Designing a helical minibinder against a Clp R domain

The site posed a mixed chemical problem: exposed valine and phenylalanine side chains lay beside arginines, acidic residues and backbone groups. A binder covering such a surface displaces water from nonpolar and polar atoms alike. The target was a Clp R domain-containing protein from the FCB group of bacteria, possibly represented here by a single domain.

Target sequence: MSLSEKSKALKGVAVAEARRLGHRYVGTEHLLLAVCLADDTRVRNALLSLDLDPDDLRSQVDAFLISSTKLESNEVIPVSPRALKALDNAALEAEEADAGKAEPEHVLLALMQDGEGVASRVLEVFGIDYASIRTALRGSG

Starting binder, 70 residues: RLARLKRIFRRAIRFYIEYFRKYPAINESDDEGEEEAWEAQEIRIFLTFLVRFIRRLYLSLREEERRRNQ

Predicted complex (target, then binder):
């Protein structure tokens, strides 16, 4: 809805990643991969300030979620309710930040706000949570 | 660097134990397909990530400790 062009593209990238991994759904983990692939400057700087290179993060998520069979490009795969909610919540994050349209950093914040999805749990393994991302985005910028 | 890897490893182990205790049925007897709740699918994926990630971290930590002890 109030997503930037960069953020609108994230859903399509996430669908492509799910197909590539052989997954029959698009989850928050695929949105996280999409955020990493976007190579957004604010996301990159925030994660680096938390001692996490987004290229390393992407490689970890990708390497450990891959399935042995890639899906056909014509298969329709659903987007999970949690992933859809994260996209809706990204617009709310942008509004709260008085930022206009949601950028990839707002998608990242929305992924972390839930706390229960695969994306947020993967980041928590690296010691990163919603509060730390929000602080890093504000403190650095 | 070694200290950071150890912290990450410890967190991954803690998550694995937490999820294994909380969701034991996911690992053994889950039905397939659409009878499984979205949350159960997410838990299965995260456990798969954890198992693979923990194994690689363990091997990396072992190799780093050998290198230091030469």
């Amino acid at each position: 809805m109030s997503l930037s062009e960069k953020s609108k593209a994230l859903k399509g990238v996430a669908v492509a990643e799910a197909r590539r991994l052989g997954h029959r759904y698009v989850g928050t983990e695929h949105l996280l991969l999409a955020v990493c692939l976007a190579d957004d400057t604010r996301v990159r700087n925030a994660l680096l300030s938390l001692d996490l290179d987004p290229d390393d993060l992407r490689s970890q998520v990708d390497a450990f979620l891959i399935s042995s069979t890639k899906l056909e490009s014509n298969e329709v795969i659903p987007v999970s309710p949690r992933a859809l909610k994260a996209l809706d919540n990204a617009a709310l994050e942008a509004e709260e930040a008085d930022a206009g349209k949601a950028e990839p950093e707002h998608v990242l914040l929305a992924l972390m706000q839930d706390g229960e999805g695969v994306a947020s749990r993967v980041l928590e393994v690296f010691g990163i949570d919603y509060a730390s991302i929000r602080t890093a985005l504000r403190g650095s910028g | 660097r070694l200290a950071r890897l150890k912290r990450i490893f410890r967190r991954a182990i803690r998550f694995y134990i937490e999820y294994f205790r909380k969701y034991p049925a996911i690992n053994e007897s889950d039905d397939e397909g659409e009878e499984e709740a979205w949350e159960a699918q997410e838990i299965r994926i995260f456990l798969t990530f954890l198992v693979r990630f923990i194994r690689r971290l363990y091997l990396s930590l072992r190799e780093e400790e050998r290198r230091r002890n030469q």

All structures and changes in binding came from computational prediction, and none was measured in a laboratory. Every mutation was in the binder, and each variant was built from and compared with the baseline, the best design up to that point.

1. Ile8 to Thr scored level with the baseline, so the starting design was kept. In the first helix, isoleucine had rested against target Phe126, whereas threonine only grazed target Val125. That nonpolar contact apparently contributed little.

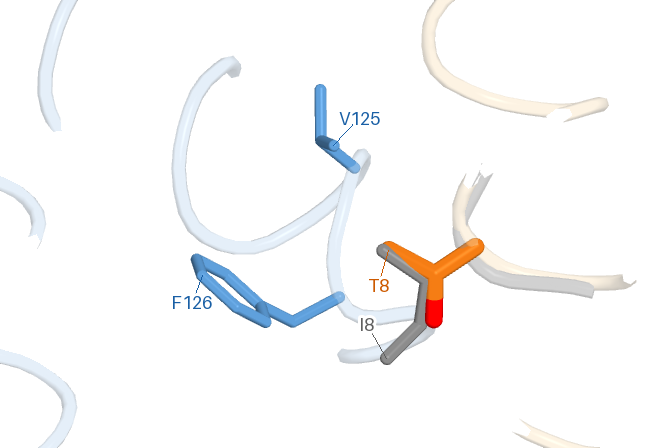
Ile8 to Thr, with the old side chain gray, the new one orange, and target Val125 and Phe126 blue. Each close-up shows one of several predicted models, with close polar atoms joined by dashes; a bond that most other predictions lack is treated as absent in the text.

2. Tyr19 to His, Asp30 to Gly and Ile45 to Thr together left predicted affinity about unchanged. Histidine preserved the hydrogen bond to target Arg121, and loop position 30 had no lasting contact. Thr45 still met target Val118, adding contacts with target Glu29 and Leu65 and a hydrogen bond to target Tyr25, without net benefit to the set.

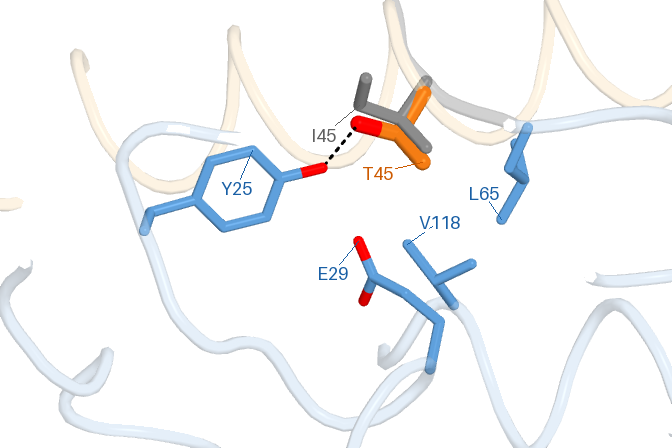
Ile45 to Thr, with target Tyr25, Glu29, Leu65 and Val118.

3. Phe46 to Leu, Leu50 to Gln and Phe53 to Leu were predicted to destabilize the complex. Leu46 traded target Val122 and Val125 for Val118, and Leu53 lost target Phe126. Gln50 remained at the fringe of target Val125, now presenting a polar amide. This variant alone could not apportion the loss.

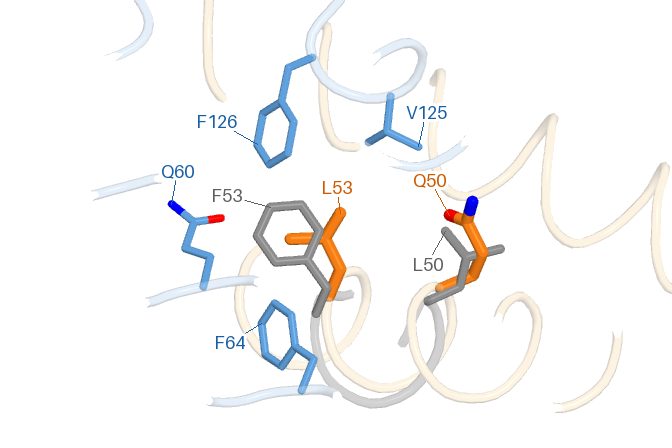
Phe53 to Leu and Leu50 to Gln, with target Phe64, Val125 and Phe126.

4. Phe15 to Tyr, Phe46 to Leu and Phe49 to Met scored below the baseline. Tyr15 lost target Arg121, and Leu46 again shifted toward target Val118. Met49 reached target Val61 and Leu65 as well as Phe64 and Val122, so wider contact did not ensure a better prediction.

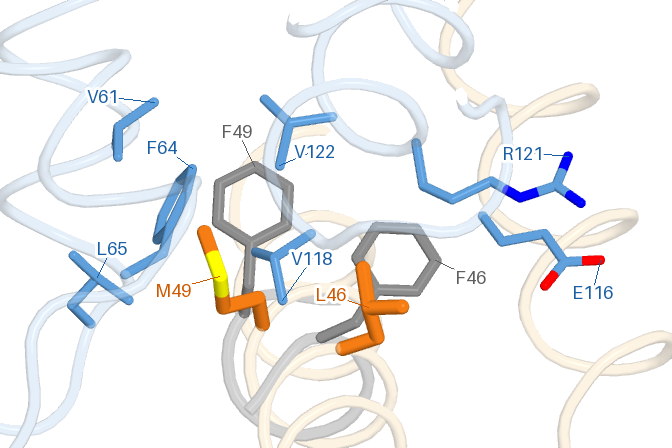
Phe49 to Met and Phe46 to Leu, with target Val61, Phe64, Leu65, Val118 and Val122.

5. Phe49 to Met alone was expected to reduce affinity. The ring, on the second helix, had bridged target Phe64 and Val122. Methionine lay against target Phe64, Leu65 and Ile66 instead, and binder Phe46 lost target Val125. A rigid aromatic ring probably filled this space between target helices better than a flexible chain.

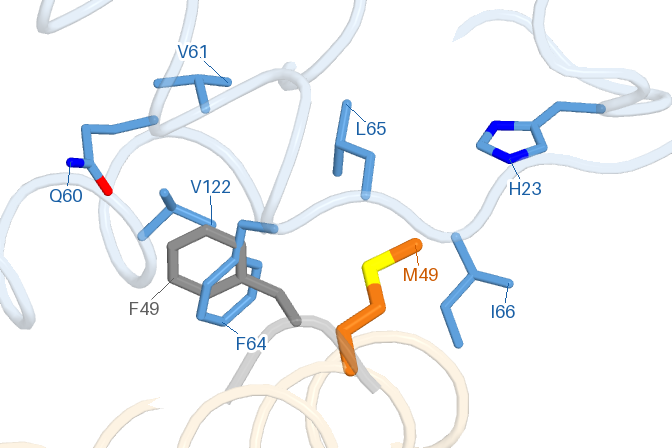
Phe49 to Met, with target Phe64, Leu65, Ile66 and Val122.

6. Arg52 to Ile was neither favored nor disfavored by the calculation. Isoleucine still touched target Phe64 but could not reproduce arginine's hydrogen bonds to the target backbone at Phe64 and Ile66. Those bonds seemed dispensable, or were offset by repacking nearby.

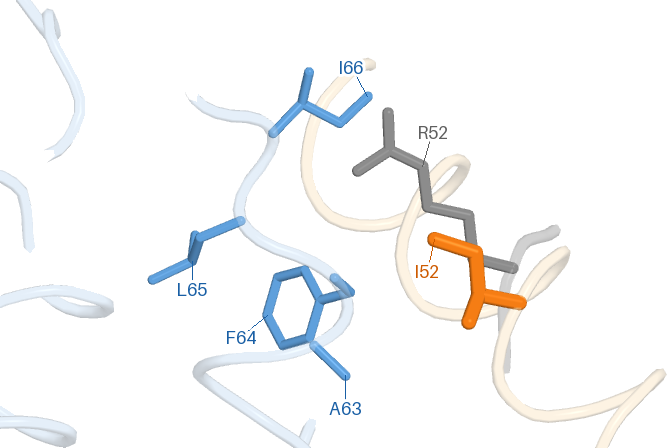
Arg52 to Ile, with target Ala63, Phe64, Leu65 and Ile66.

7. Phe15 to Tyr, Glu42 to Gln and Ile45 to Val were disfavored by the calculation. Tyr15 gained a hydrogen bond to target Glu124, and Val45 stayed on target Val118. Neutral Gln42 exchanged a salt bridge with target Arg82 for a hydrogen bond to the backbone of target Glu116. The lost charge pair was a plausible cause, though not isolated here.

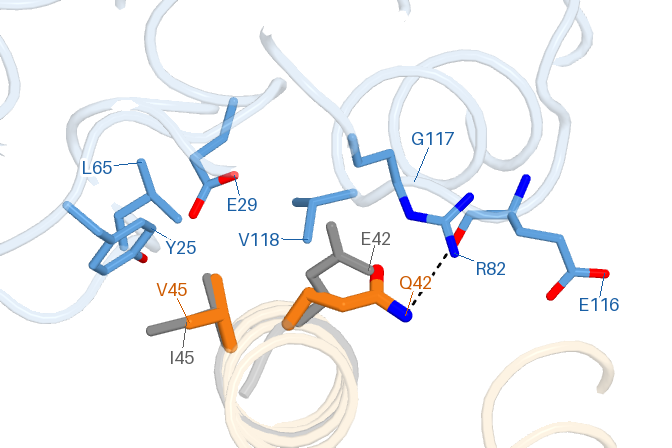
Glu42 to Gln and Ile45 to Val, with target Arg82, Glu116 and Val118.

8. Arg11 to Phe was predicted to destabilize the complex. Arginine had donated a hydrogen bond to the backbone of target Val125, near a helix end where carbonyls often lack partners. Phenylalanine lay against target Glu124 and Val125 without that bond, and binder Phe15 lost both residues. Either change could have contributed.

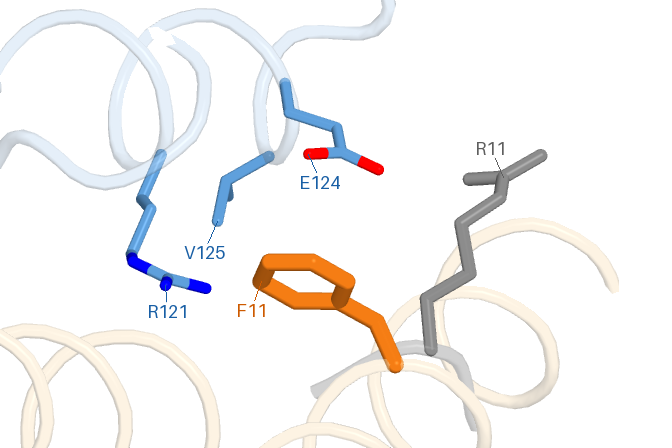
Arg11 to Phe, with target Arg121, Glu124 and Val125 and the old binder overlaid on the new pose.

9. Phe15 to Trp, Phe46 to Arg and Phe49 to His scored far below the baseline. The binder could not be placed reliably, leaving its new contacts unknown. The original rings had covered target Phe64, Val122 and Val125, a surface probably ill suited to charged or polar replacements.

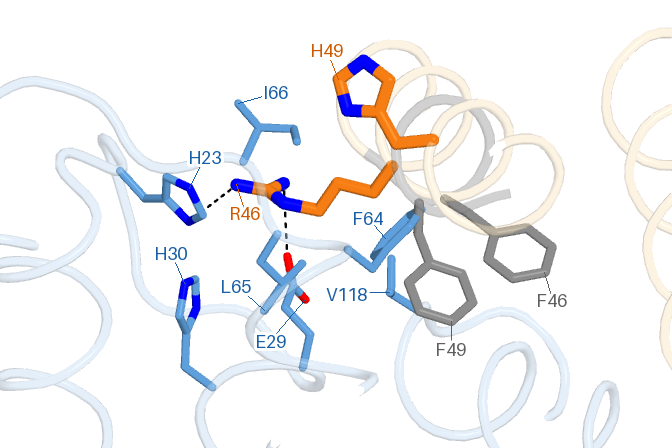
Phe46 to Arg and Phe49 to His, with target Phe64, Leu65 and Val118.

10. Glu42 to Lys was expected to reduce affinity sharply. Glutamate had paired with target Arg82 and touched target Val118, while the lysine variant had no dependable binding geometry. Replacing attraction with repulsion was the likely explanation, consistent with variant 7.

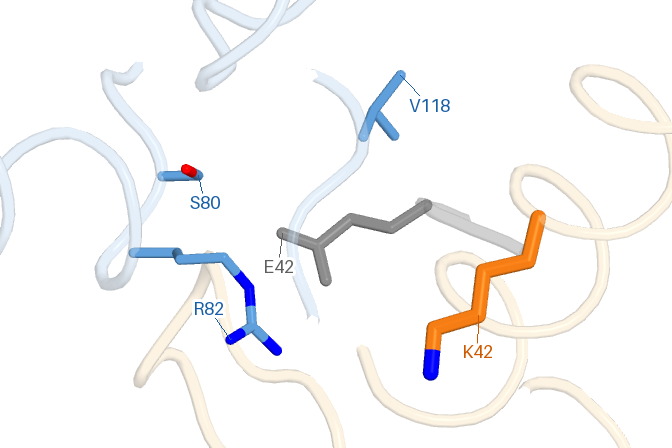
Glu42 to Lys, overlaid on the earlier pose, with target Ser80, Arg82 and Val118.

11. Arg4 to Lys, Arg11 to Leu and Thr48 to Val scored below the baseline. The arginines' hydrogen bonds to the target backbone at Asp51 and Val125 disappeared, and binder Phe15 again lost target Glu124 and Val125. Val48 reached target Ile66 and binder Arg7 formed substitute backbone bonds, apparently without compensating.

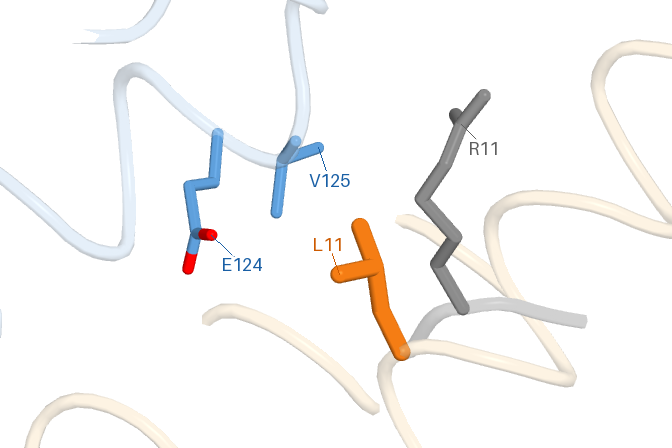
Arg11 to Leu, with target Glu124 and Val125 and the old binder overlaid on the new pose.

12. Arg4 to Tyr, Phe49 to Val and Phe53 to Gln were strongly disfavored by the calculation. No trustworthy arrangement emerged. Both rings that had met target Phe64 were gone, as was the arginine bonded to target Asp51, and their effects could not be separated.

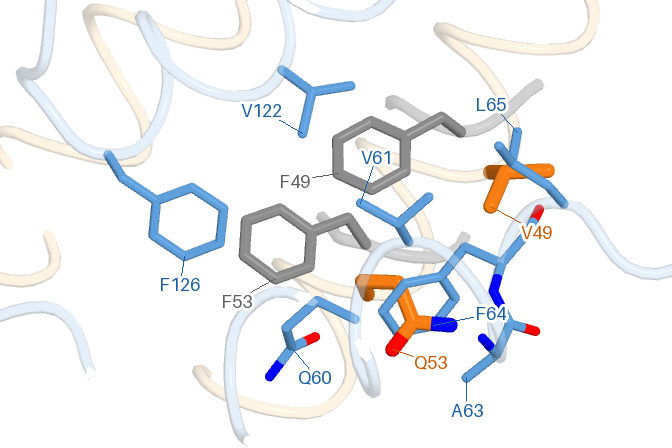
Phe53 to Gln and Phe49 to Val, overlaid on the earlier pose, with target Phe64, Val122 and Phe126.

13. Phe46 to Leu alone scored about the same as the baseline. Leucine kept target Arg121 while giving up Val122 and Val125. An aromatic ring thus seemed unnecessary here, and this mutation by itself was unlikely to explain variants 3 and 4.

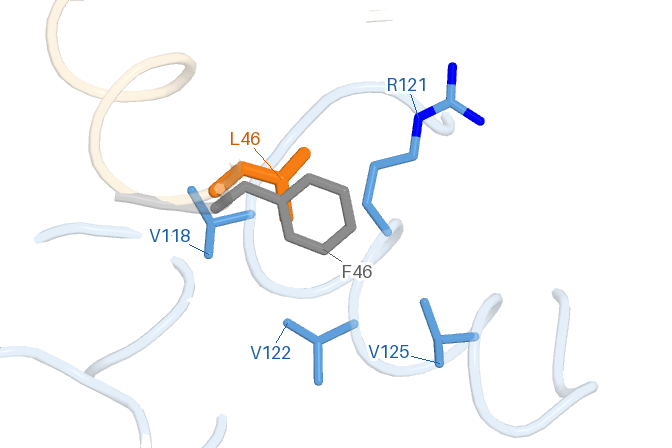
Phe46 to Leu, with target Val118, Arg121, Val122 and Val125.

14. Glu42 to Met, Thr48 to Ile and Arg52 to Val were predicted to destabilize the complex severely. The model was too uncertain to define contacts. Since position 52 had tolerated isoleucine and Thr48 had only brushed target Phe64, suspicion fell on the lost salt bridge to target Arg82.

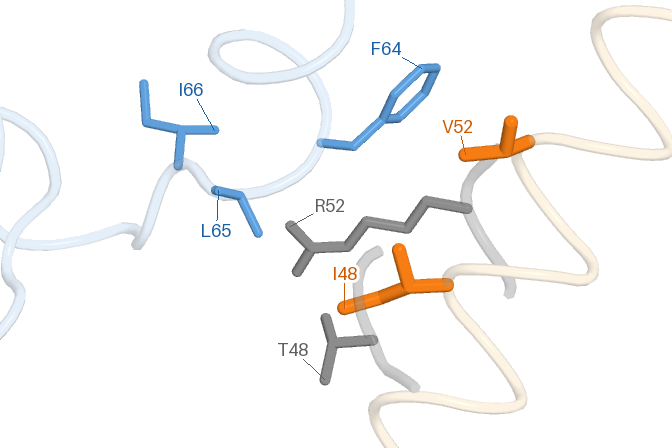
Arg52 to Val and Thr48 to Ile, overlaid on the earlier pose, with target Phe64, Leu65 and Ile66.

15. Phe15 to Asp, Phe49 to Ser and Leu50 to Thr were expected to reduce affinity greatly. With no reliable placement, the cause could only be inferred. Small polar groups would cover target Phe64, Val122 and Val125 poorly, and Asp15 might repel target Glu124.

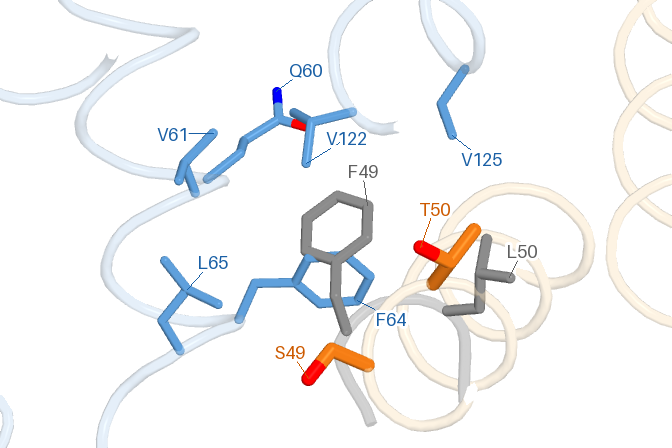
Phe49 to Ser and Leu50 to Thr, with target Phe64, Val122 and Val125.

16. Phe53 to Leu was expected to enhance affinity, and this variant replaced the starting design as the baseline. The ring had touched target Phe64, Val125 and Phe126, whereas leucine kept only Phe64. However, binder Phe49, one helical turn away, gained target Leu65 and Phe126. A smaller neighbor may have let it seat better.

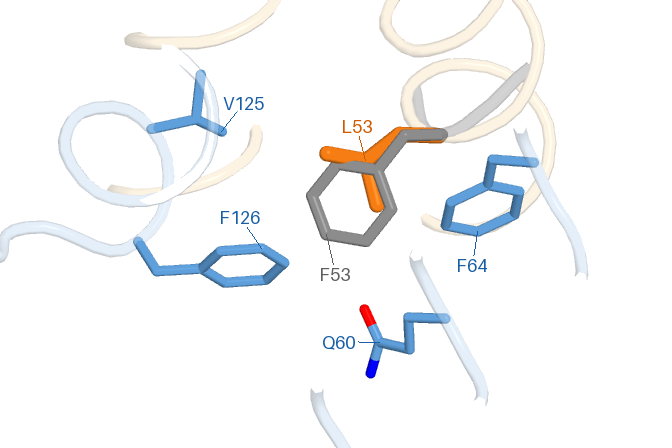
Phe53 to Leu, with target Gln60, Phe64, Val125 and Phe126.

17. Glu39 to Arg, Phe46 to Leu and Arg52 to Gly scored above the Leu53 baseline, and all were carried forward. Position 39 had no persistent contact, Leu46 met target Val118 and Arg121, and Gly52 gave up the bonds to the target backbone. Elsewhere, binder Glu18 formed a salt bridge with target Arg121, and binder Trp38 and Ile45 gained target Val79 and Val118, respectively. No single mutation could be credited. Leucines at 46 and 53 were compatible here, which cast suspicion on Gln50 in variant 3.

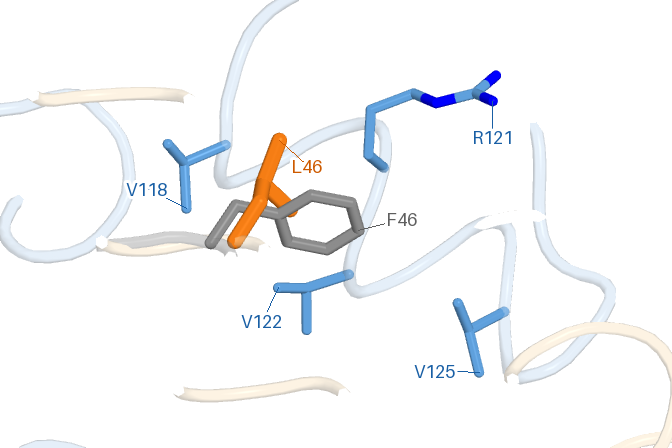
Phe46 to Leu, with target Val118, Arg121, Val122 and Val125.

18. Tyr19 to Phe, Glu34 to Asp and Ile45 to Ser were disfavored by the calculation and were not kept. Phe19 lacked the hydroxyl that had bonded to target Arg121, and position 34 had no lasting contact. Ser45 hydrogen-bonded to target Tyr25 and Glu29 but lost isoleucine's packing against target Tyr25, Leu65 and Val118. The new bonds may not have repaid the losses at 19 and 45.

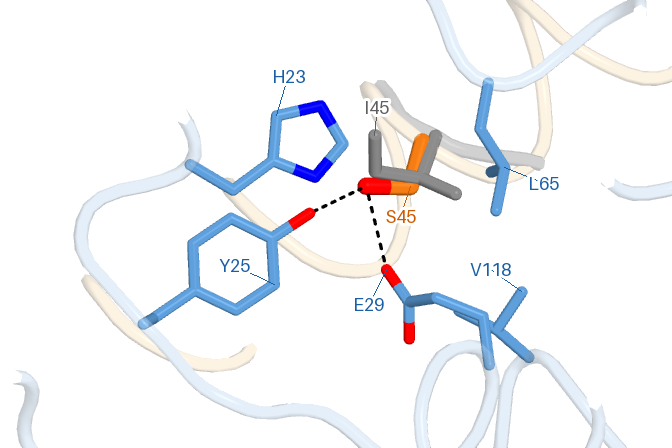
Ile45 to Ser, with target Tyr25, Glu29, Leu65 and Val118.

The best design overall was variant 17, carrying Glu39 to Arg, Phe46 to Leu, Arg52 to Gly and Phe53 to Leu. It scored far above the starting design, and its interface was predicted with confidence.

Final sequence: RLARLKRIFRRAIRFYIEYFRKYPAINESDDEGEEEAWRAQEIRILLTFLVGLIRRLYLSLREEERRRNQ

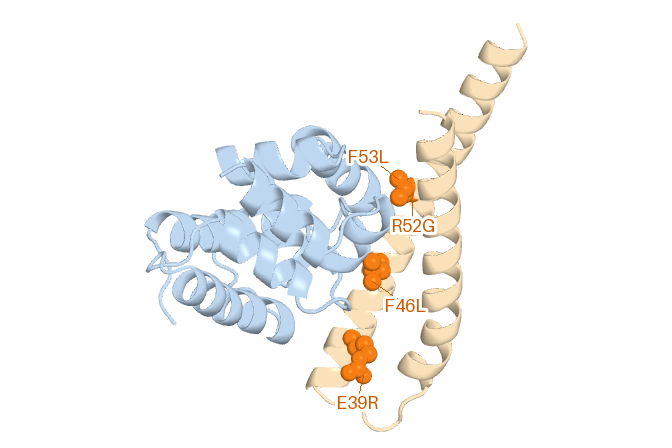
The final complex, with the target pale blue, the binder pale orange and side chains that differ from the start as orange spheres.

The predictions favored a nonpolar center flanked by specific polar contacts. Single mutations supported an aromatic binder Phe49 between target Phe64 and Val122, the smaller Leu53 beside it, an acidic Glu42 facing target Arg82, and Arg11 donating a hydrogen bond to the backbone of target Val125. The final model also placed binder Trp38 over target Pro78 to Pro81, binder Ile45 against target Tyr25, Leu65 and Val118, and binder Phe15, Glu18 and Tyr19 around target Arg121, although none of these was tested alone.

Binder positions 8, 46 and 52 tolerated smaller side chains. The changes to avoid, by these predictions, were removing or reversing the negative charge at 42, replacing the ring at 49, putting a nonpolar residue at 11, and introducing several polar side chains into the nonpolar face.